# Fitting a helical minibinder to an L7Ae-family protein

A tyrosine on a loop is the most distinctive residue of this otherwise largely helical site, where hydrophobic side chains lie among charged ones. The target is an L7Ae/L30e/S12e/Gadd45 family ribosomal protein from Bacillota, and the binder is a 92-residue minibinder that meets it with helices 1 and 2.

Target: MVNKIYSMIGIANRAGYLKVGETACVNAIKKNKAKIVLIADDASFNTKKKFVNMCNSKNIAFKIFGKKDEIGYSIGKSSISILAVCNNEFLNGFLKLFDGVSPENN

Starting binder: SAEDIIENSELIYDILQGFLDRLEKVLKSGKKTSESEKKRVQKYFNFVEYVESELKKLKPKEKKKYGKKVKKLQKLARKVKELVIKFFSQQQ

Modelled complex:
């Protein structure tokens, strides 16, 4: 569920496991700290192409979803096209949410 | 927020269990720890404090509705916190 994903982004940010924005994400990918990269659906074509290529090159998971304004809102910022999640336990949580195989959450 | 934690309560439980498992291994080893490991454990403490703080904000109606999930998370969070305190005690 998309609402659960935005909620989990907020939780990961509060936990200190996010790198936010293009420069921070490039660095996290290059240093192999990024575990999964989250890319806004409405990010520019060039941004999507850049990060998909970088992630594929490094065999790093990525997901394209949501809107940059909603992603920004989930972490108290205005507009965010790109995030990197830098923790393995949170990686597993995000993969479950995107795959729809999460345990019952009610 | 408390709503965010409840909405993802099973995933938060799994995350806390992962933190606990790592802490138990580090404490059992008895080895000197790196600065990066100390930073990692500090983040565990900060996250546990966040989870406990948000669960305290739940209204009585919400606590009744989600009581099993809340108690389960609070118990695990307390256990992680206890091991974090033990970890830093060994570093003095």
């Amino acid at each position: 569920m998309v609402n659960k994903i935005y909620s989990m982004i907020g939780i990961a940010n509060r936990a200190g496991y996010l790198k936010v924005g293009e420069t921070a994400c490039v660095n996290a990918i290059k240093k192999n700290k990024a575990k999964i990269v989250l890319i806004a659906d409405d990010a520019s074509f060039n941004t999507k192409k850049k990060f998909v290529n970088m992630c594929n090159s490094k065999n790093i998971a990525f997901k394209i979803f949501g809107k940059k304004d909603e992603i920004g809102y989930s972490i108290g910022k205005s507009s965010i096209s790109i995030l990197a999640v830098c923790n393995n336990e949170f990686l597993n949580g995000f993969l479950k949410l995107f795959d729809g195989v999460s345990p019952e959450n009610n | 927020s408390a709503e965010d934690i409840i909405e993802n309560s099973e995933l938060i439980y799994d995350i806390l269990q992962g933190f606990l498992d790592r802490l138990e291994k580090v404490l059992k080893s008895g080895k000197k720890t790196s600065e990066s490991e100390k930073k990692r454990v500090q983040k565990y403490f900060n996250f546990v404090e966040y989870v406990e703080s948000e669960l305290k904000k739940l209204k009585p109606k919400e606590k009744k509705k989600y009581g099993k999930k809340v108690k389960k998370l609070q118990k695990l969070a307390r256990k992680v916190k206890e091991l974090v305190i033990k970890f830093f005690s060994q570093q003095q």

All structures and binding effects here are computed, not measured. Each mutant is made from, and compared with, the best design so far, called the incumbent.

## 1. E54→D

The E54→D mutant is predicted to bind tighter than the starting design. On binder helix 2, E54 has no steady partner, whereas D54 forms a salt bridge with target R14. The charge is the same, so the shorter side chain probably places it better. Binder Y50 also gains contact with target I11. This mutant becomes the incumbent.

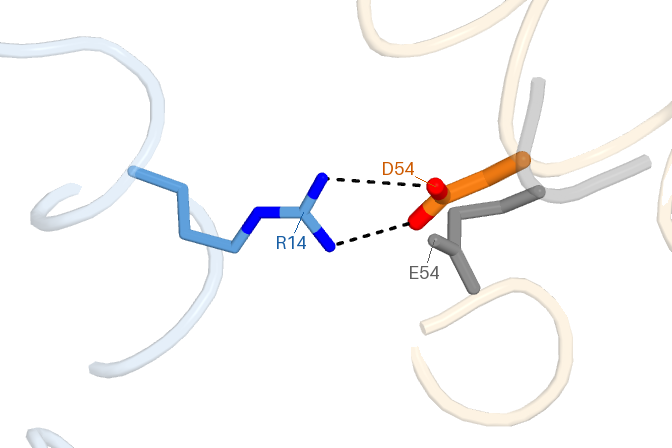
E54→D beside target R14, with the old side chain gray, the new one orange and target residues blue. The close-ups each come from a single predicted structure, whose polar contacts are dashed; the text goes by what most predictions agree on, which may be fewer bonds.

## 2. F19→M

F19→M is expected to leave the binder less able to bind, and is dropped. On binder helix 1, both side chains rest against target Y17 and E89, and binder Y44 even gains a hydrogen bond to that glutamate. A rigid ring may suit this surface better than a flexible thioether.

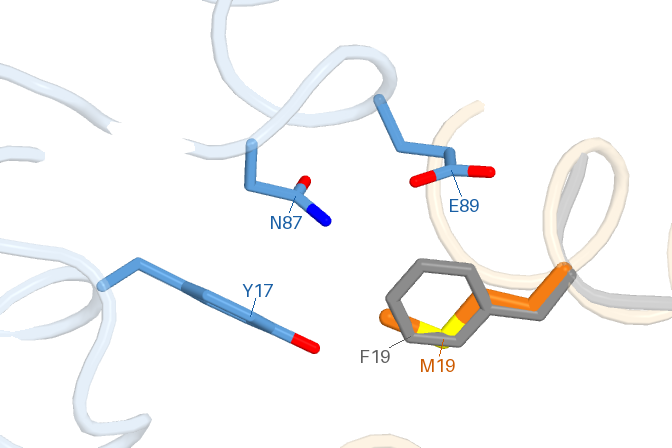
F19→M with target Y17, N87 and E89.

## 3. F47→L

The F47→L mutant shows reduced predicted binding, so F47 stays. From binder helix 2, the ring spans target I11, A15 and F90. Leucine no longer reaches the isoleucine, and a new contact between binder N46 and target A15 apparently does not make up for the poorer fit.

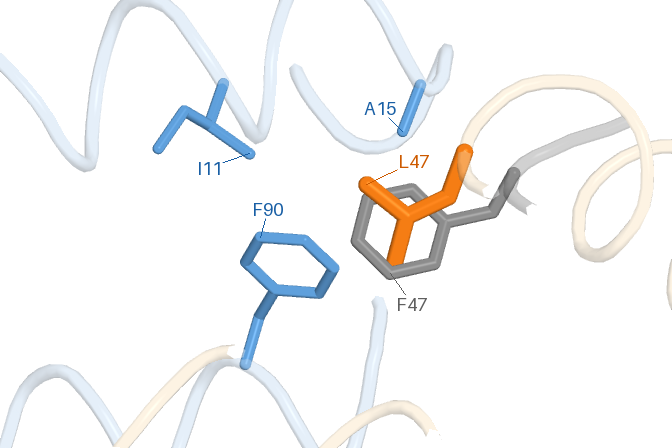
F47→L with target I11, A15 and F90.

## 4. D54→G

Note that D54→G is expected to weaken the complex greatly. The salt bridge to target R14 disappears and the binder shifts, with its L11 trading target G93 and K96 for E89 and F90. Losing the charge pair is a likely cause, and glycine may also loosen the helix. D54 stays.

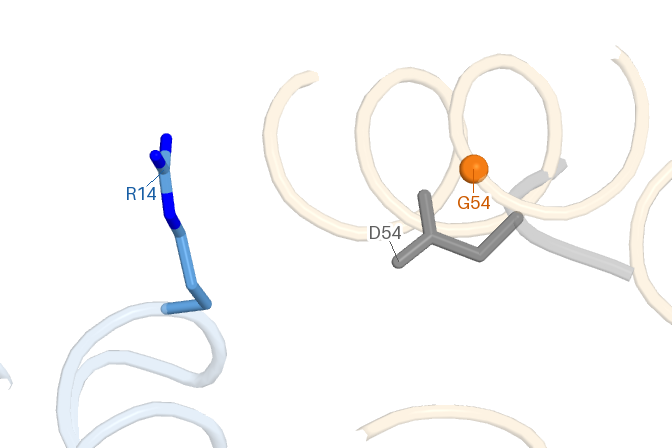
D54→G with target R14.

## 5. F47→Y

If F47→Y is tested, it is predicted to come out far behind the incumbent. The mutant cannot be placed reliably on the target, so its contacts are unknown. Plausibly, the hydrophobic patch of target I11, A15 and F90 offers the added hydroxyl neither room nor a partner. F47 is retained.

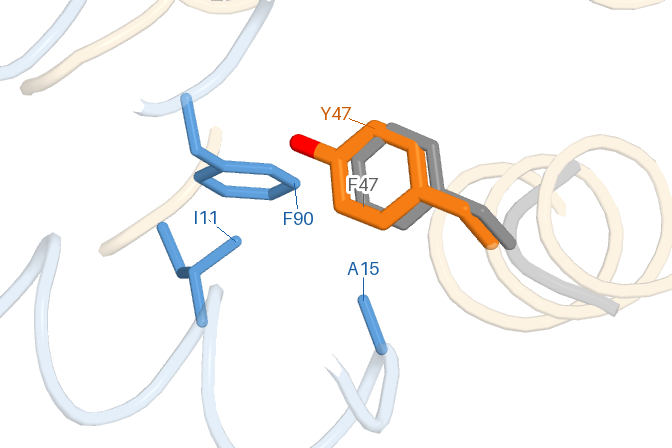
F47→Y with target I11, A15 and F90.

## 6. L11→V

With L11→V, the modelled association improves, and valine is carried forward. On binder helix 1, it keeps leucine's contacts with target M8, G93 and L97 but gives up K96. The hydrogen bond that binder E7 made to target S7 passes to binder N8, while binder K57 comes near the like-charged target R14. A smaller side chain may let the helix seat better.

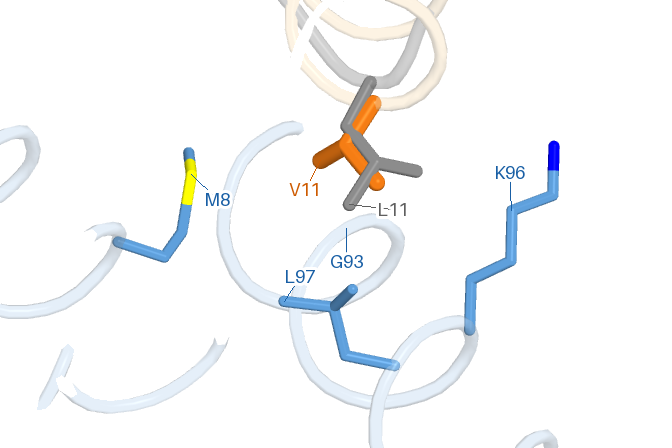
L11→V with target M8, G93, K96 and L97.

## 7. D54→W

Against the incumbent, the D54→W mutant is predicted to bind far more weakly, and is discarded. Tryptophan loses the salt bridge to target R14 and finds no lasting contact of its own. Binder I12 also leaves target M8 and I11, which suggests that the disturbance reaches helix 1.

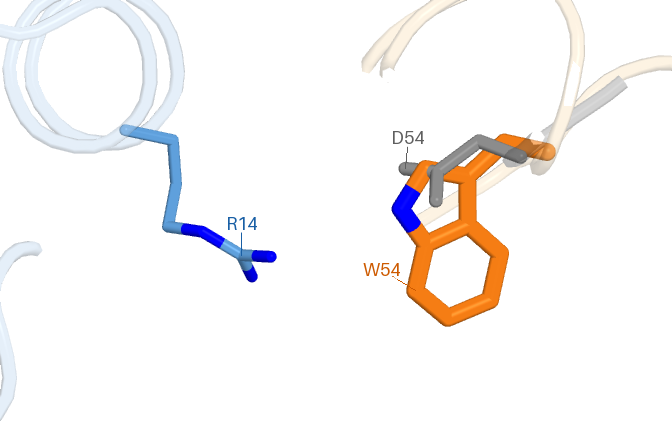
D54→W with target R14.

## 8. Y50→F

Y50→F is expected to leave the binder about as able to bind as before. On binder helix 2, phenylalanine still lies against target I11 and R14, and also reaches A15. The tyrosine hydroxyl therefore seems dispensable, but with no clear gain the incumbent keeps Y50.

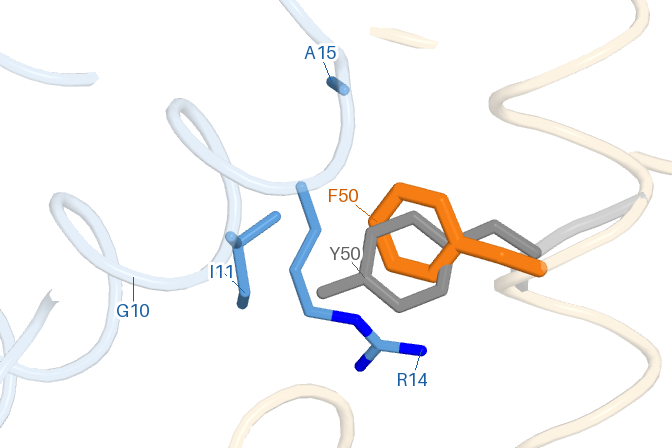
Y50→F with target G10, I11, R14 and A15.

## 9. Y50→W

The Y50→W mutant shows reduced computed binding and is set aside. Tryptophan keeps the contacts with target I11 and R14, but binder D54 loses its salt bridge. Binder I12 also parts from target I11, and binder F19 from target Y17. The larger ring may wedge the surfaces apart.

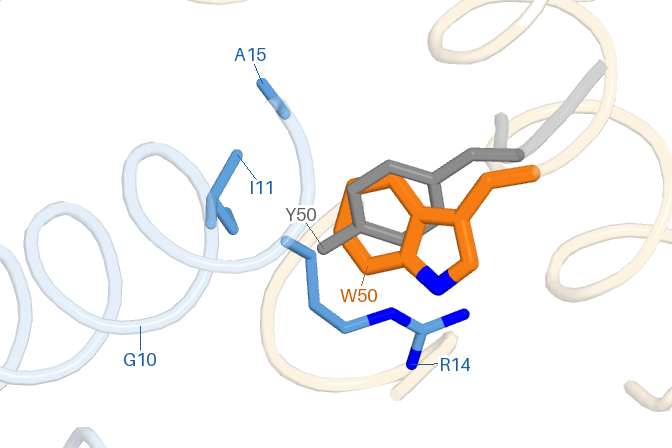
Y50→W with target G10, I11, R14 and A15.

## 10. I15→M

I15→M is expected to weaken the complex substantially, so I15 stays. On binder helix 1, methionine still meets target E89 and F90 and extends to M8, which binder I12 now loses. Binder E7 leaves target K4, and binder N8 loses its hydrogen bond to target S7. The longer chain seems to gain its reach at its neighbours' expense.

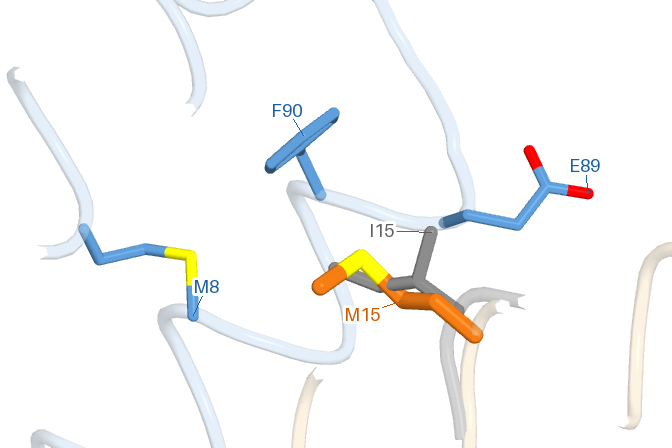
I15→M with target M8, E89 and F90.

## 11. E7→W

If E7→W is tested, it is predicted to finish about level with the incumbent. On binder helix 1, E7 touches only target K4, whereas tryptophan covers target N3, K4 and S7 and makes a backbone hydrogen bond to that lysine. Losses nearby may cancel this: binder D4 stops packing against target S7, and binder N8 loses its bond to the target K4 backbone. E7 stays.

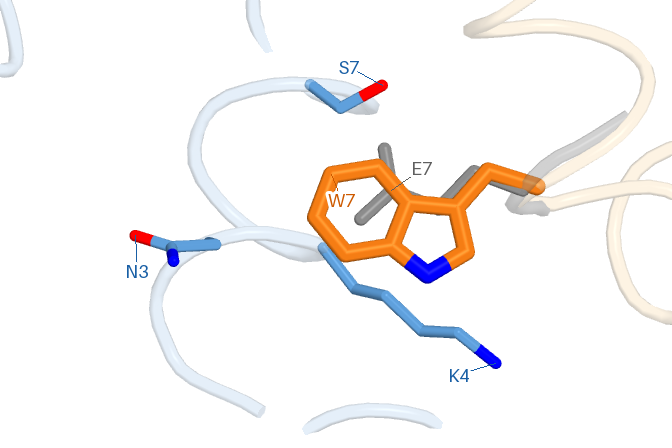
E7→W with target N3, K4 and S7.

## 12. N8→K

With N8→K, the modelled association deteriorates sharply, and the substitution is rejected. On binder helix 1, N8 hydrogen-bonds to target S7 and the K4 backbone while nestling against K4 and M8. Lysine yields no trustworthy arrangement to inspect. A long cation presumably cannot replace that compact amide, particularly beside a target lysine.

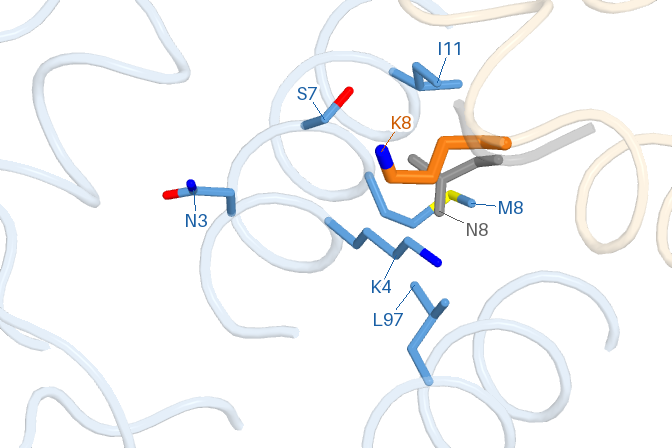
N8→K with target N3, K4, S7, M8, I11 and L97.

## 13. D54→Y

Compared with the incumbent, the D54→Y mutant is predicted to bind much more weakly. Tyrosine offers target R14 a hydrogen bond in place of the salt bridge, while binder N8 loses target S7 and binder I12 loses target M8 and I11. Taken with glutamate, glycine and tryptophan, this suggests that both short reach and negative charge matter. D54 remains.

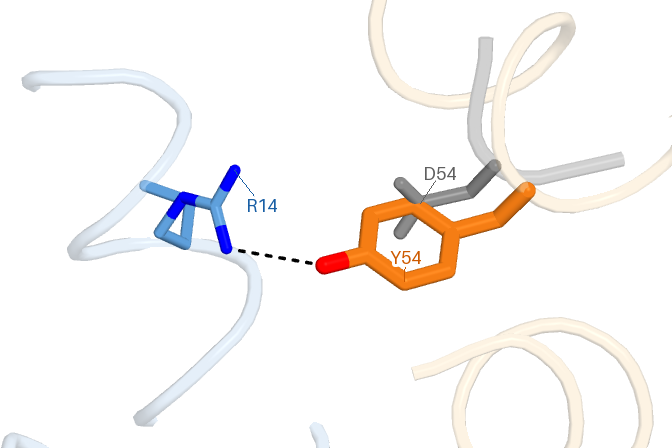
D54→Y with target R14.

## 14. I15→T

I15→T is expected to leave the binder far less able to bind, and is not kept. Threonine touches target E89 and F90 just as isoleucine does, so the contacts do not explain the drop. Since methionine also fares badly, the position may need both isoleucine's shape and its hydrophobicity.

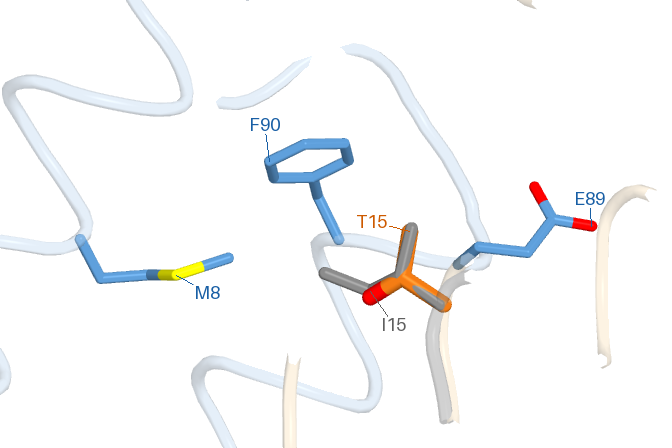
I15→T with target M8, E89 and F90.

## 15. S1→Y

The S1→Y mutant shows essentially unchanged predicted binding, so S1 stays. At the binder's N-terminus, serine only grazes target R14, and tyrosine finds no stable partner. Binder I5 gains contact with target I11, and the binder's D54 salt bridge disappears. Binder K57 also moves away from target R14, which may help offset that loss.

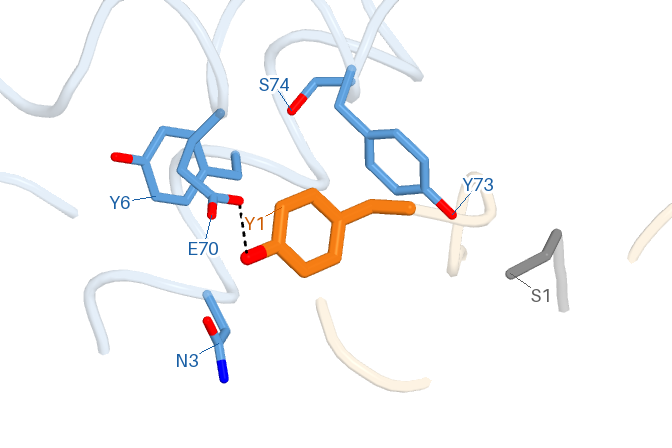
S1→Y, with the old binder laid onto the new pose, and target N3, Y6, E70, Y73 and S74.

## 16. D4→E

Note that D4→E is expected to leave the complex about as strong as it was. On binder helix 1, glutamate still lies against target S7 and I11 but lacks aspartate's hydrogen bond to the serine. Binder N8 also loses its bond to that serine while binder E7 gains one, perhaps in compensation. The incumbent keeps D4.

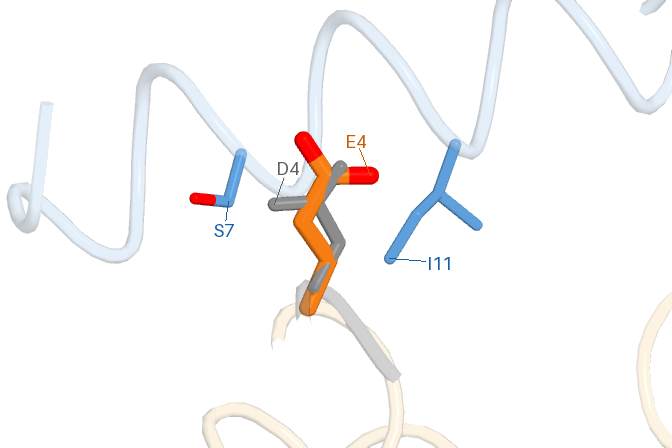
D4→E with target S7 and I11.

## 17. Y44→K + Y50→L

If Y44→K + Y50→L is tested, it is predicted to come out ahead of the incumbent, and both helix 2 substitutions are kept. Binder Y44 brushes target Y17 and E89, while K44 brushes only the tyrosine. Binder L50 stays against target R14 but gives up target I11, and binder K57 no longer sits close to the arginine. The contacts offer no clear explanation, and neither substitution can be credited alone.

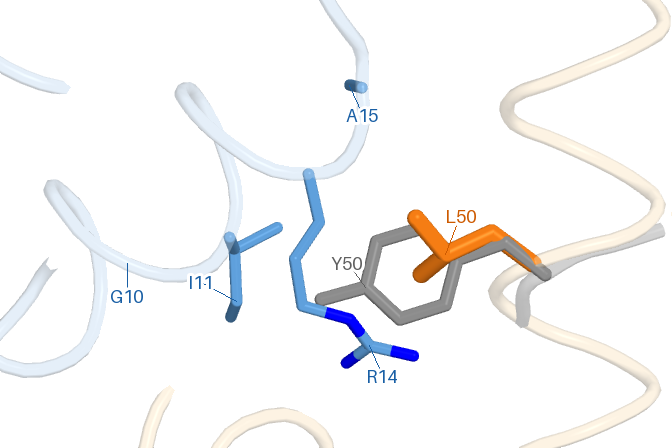
Y50→L with target G10, I11, R14 and A15.

## What this target wants

The best design carries L11→V + Y44→K + Y50→L + E54→D. It is predicted to bind far better than the start, with a confidently modelled interface.

Final binder: SAEDIIENSEVIYDILQGFLDRLEKVLKSGKKTSESEKKRVQKKFNFVELVESDLKKLKPKEKKKYGKKVKKLQKLARKVKELVIKFFSQQQ

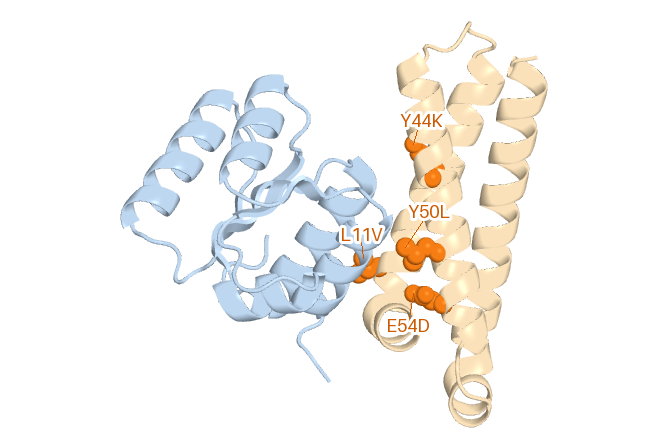
The final complex, with the target pale blue, the binder pale orange and side chains that differ from the start as orange spheres.

The predictions favor a closely fitted hydrophobic centre. On binder helix 1, that means a small valine at 11 against target M8, G93 and L97, isoleucine at 15 against target E89 and F90, and phenylalanine at 19 beside target Y17. On helix 2, it means phenylalanine at 47 across target I11, A15 and F90.

Around that centre, they favor short polar side chains: binder N8 for target S7 and the K4 backbone, and binder D54 for target R14. The model also pairs binder I12 with target M8 and I11, binder D14 with target K96, and binder K43 with target G16 and Y17, though no mutant probes these positions. Binder positions 1, 4 and 7 tolerate the substitutions tried, and position 50 accepts tyrosine, phenylalanine or, together with K44, leucine.

In the binder, the predictions argue against lysine at 8, methionine or threonine at 15, methionine at 19, leucine or tyrosine at 47, tryptophan at 50, and glycine or large aromatics at 54. They favor side chains that fit without displacing their neighbours over those that merely reach more of the target.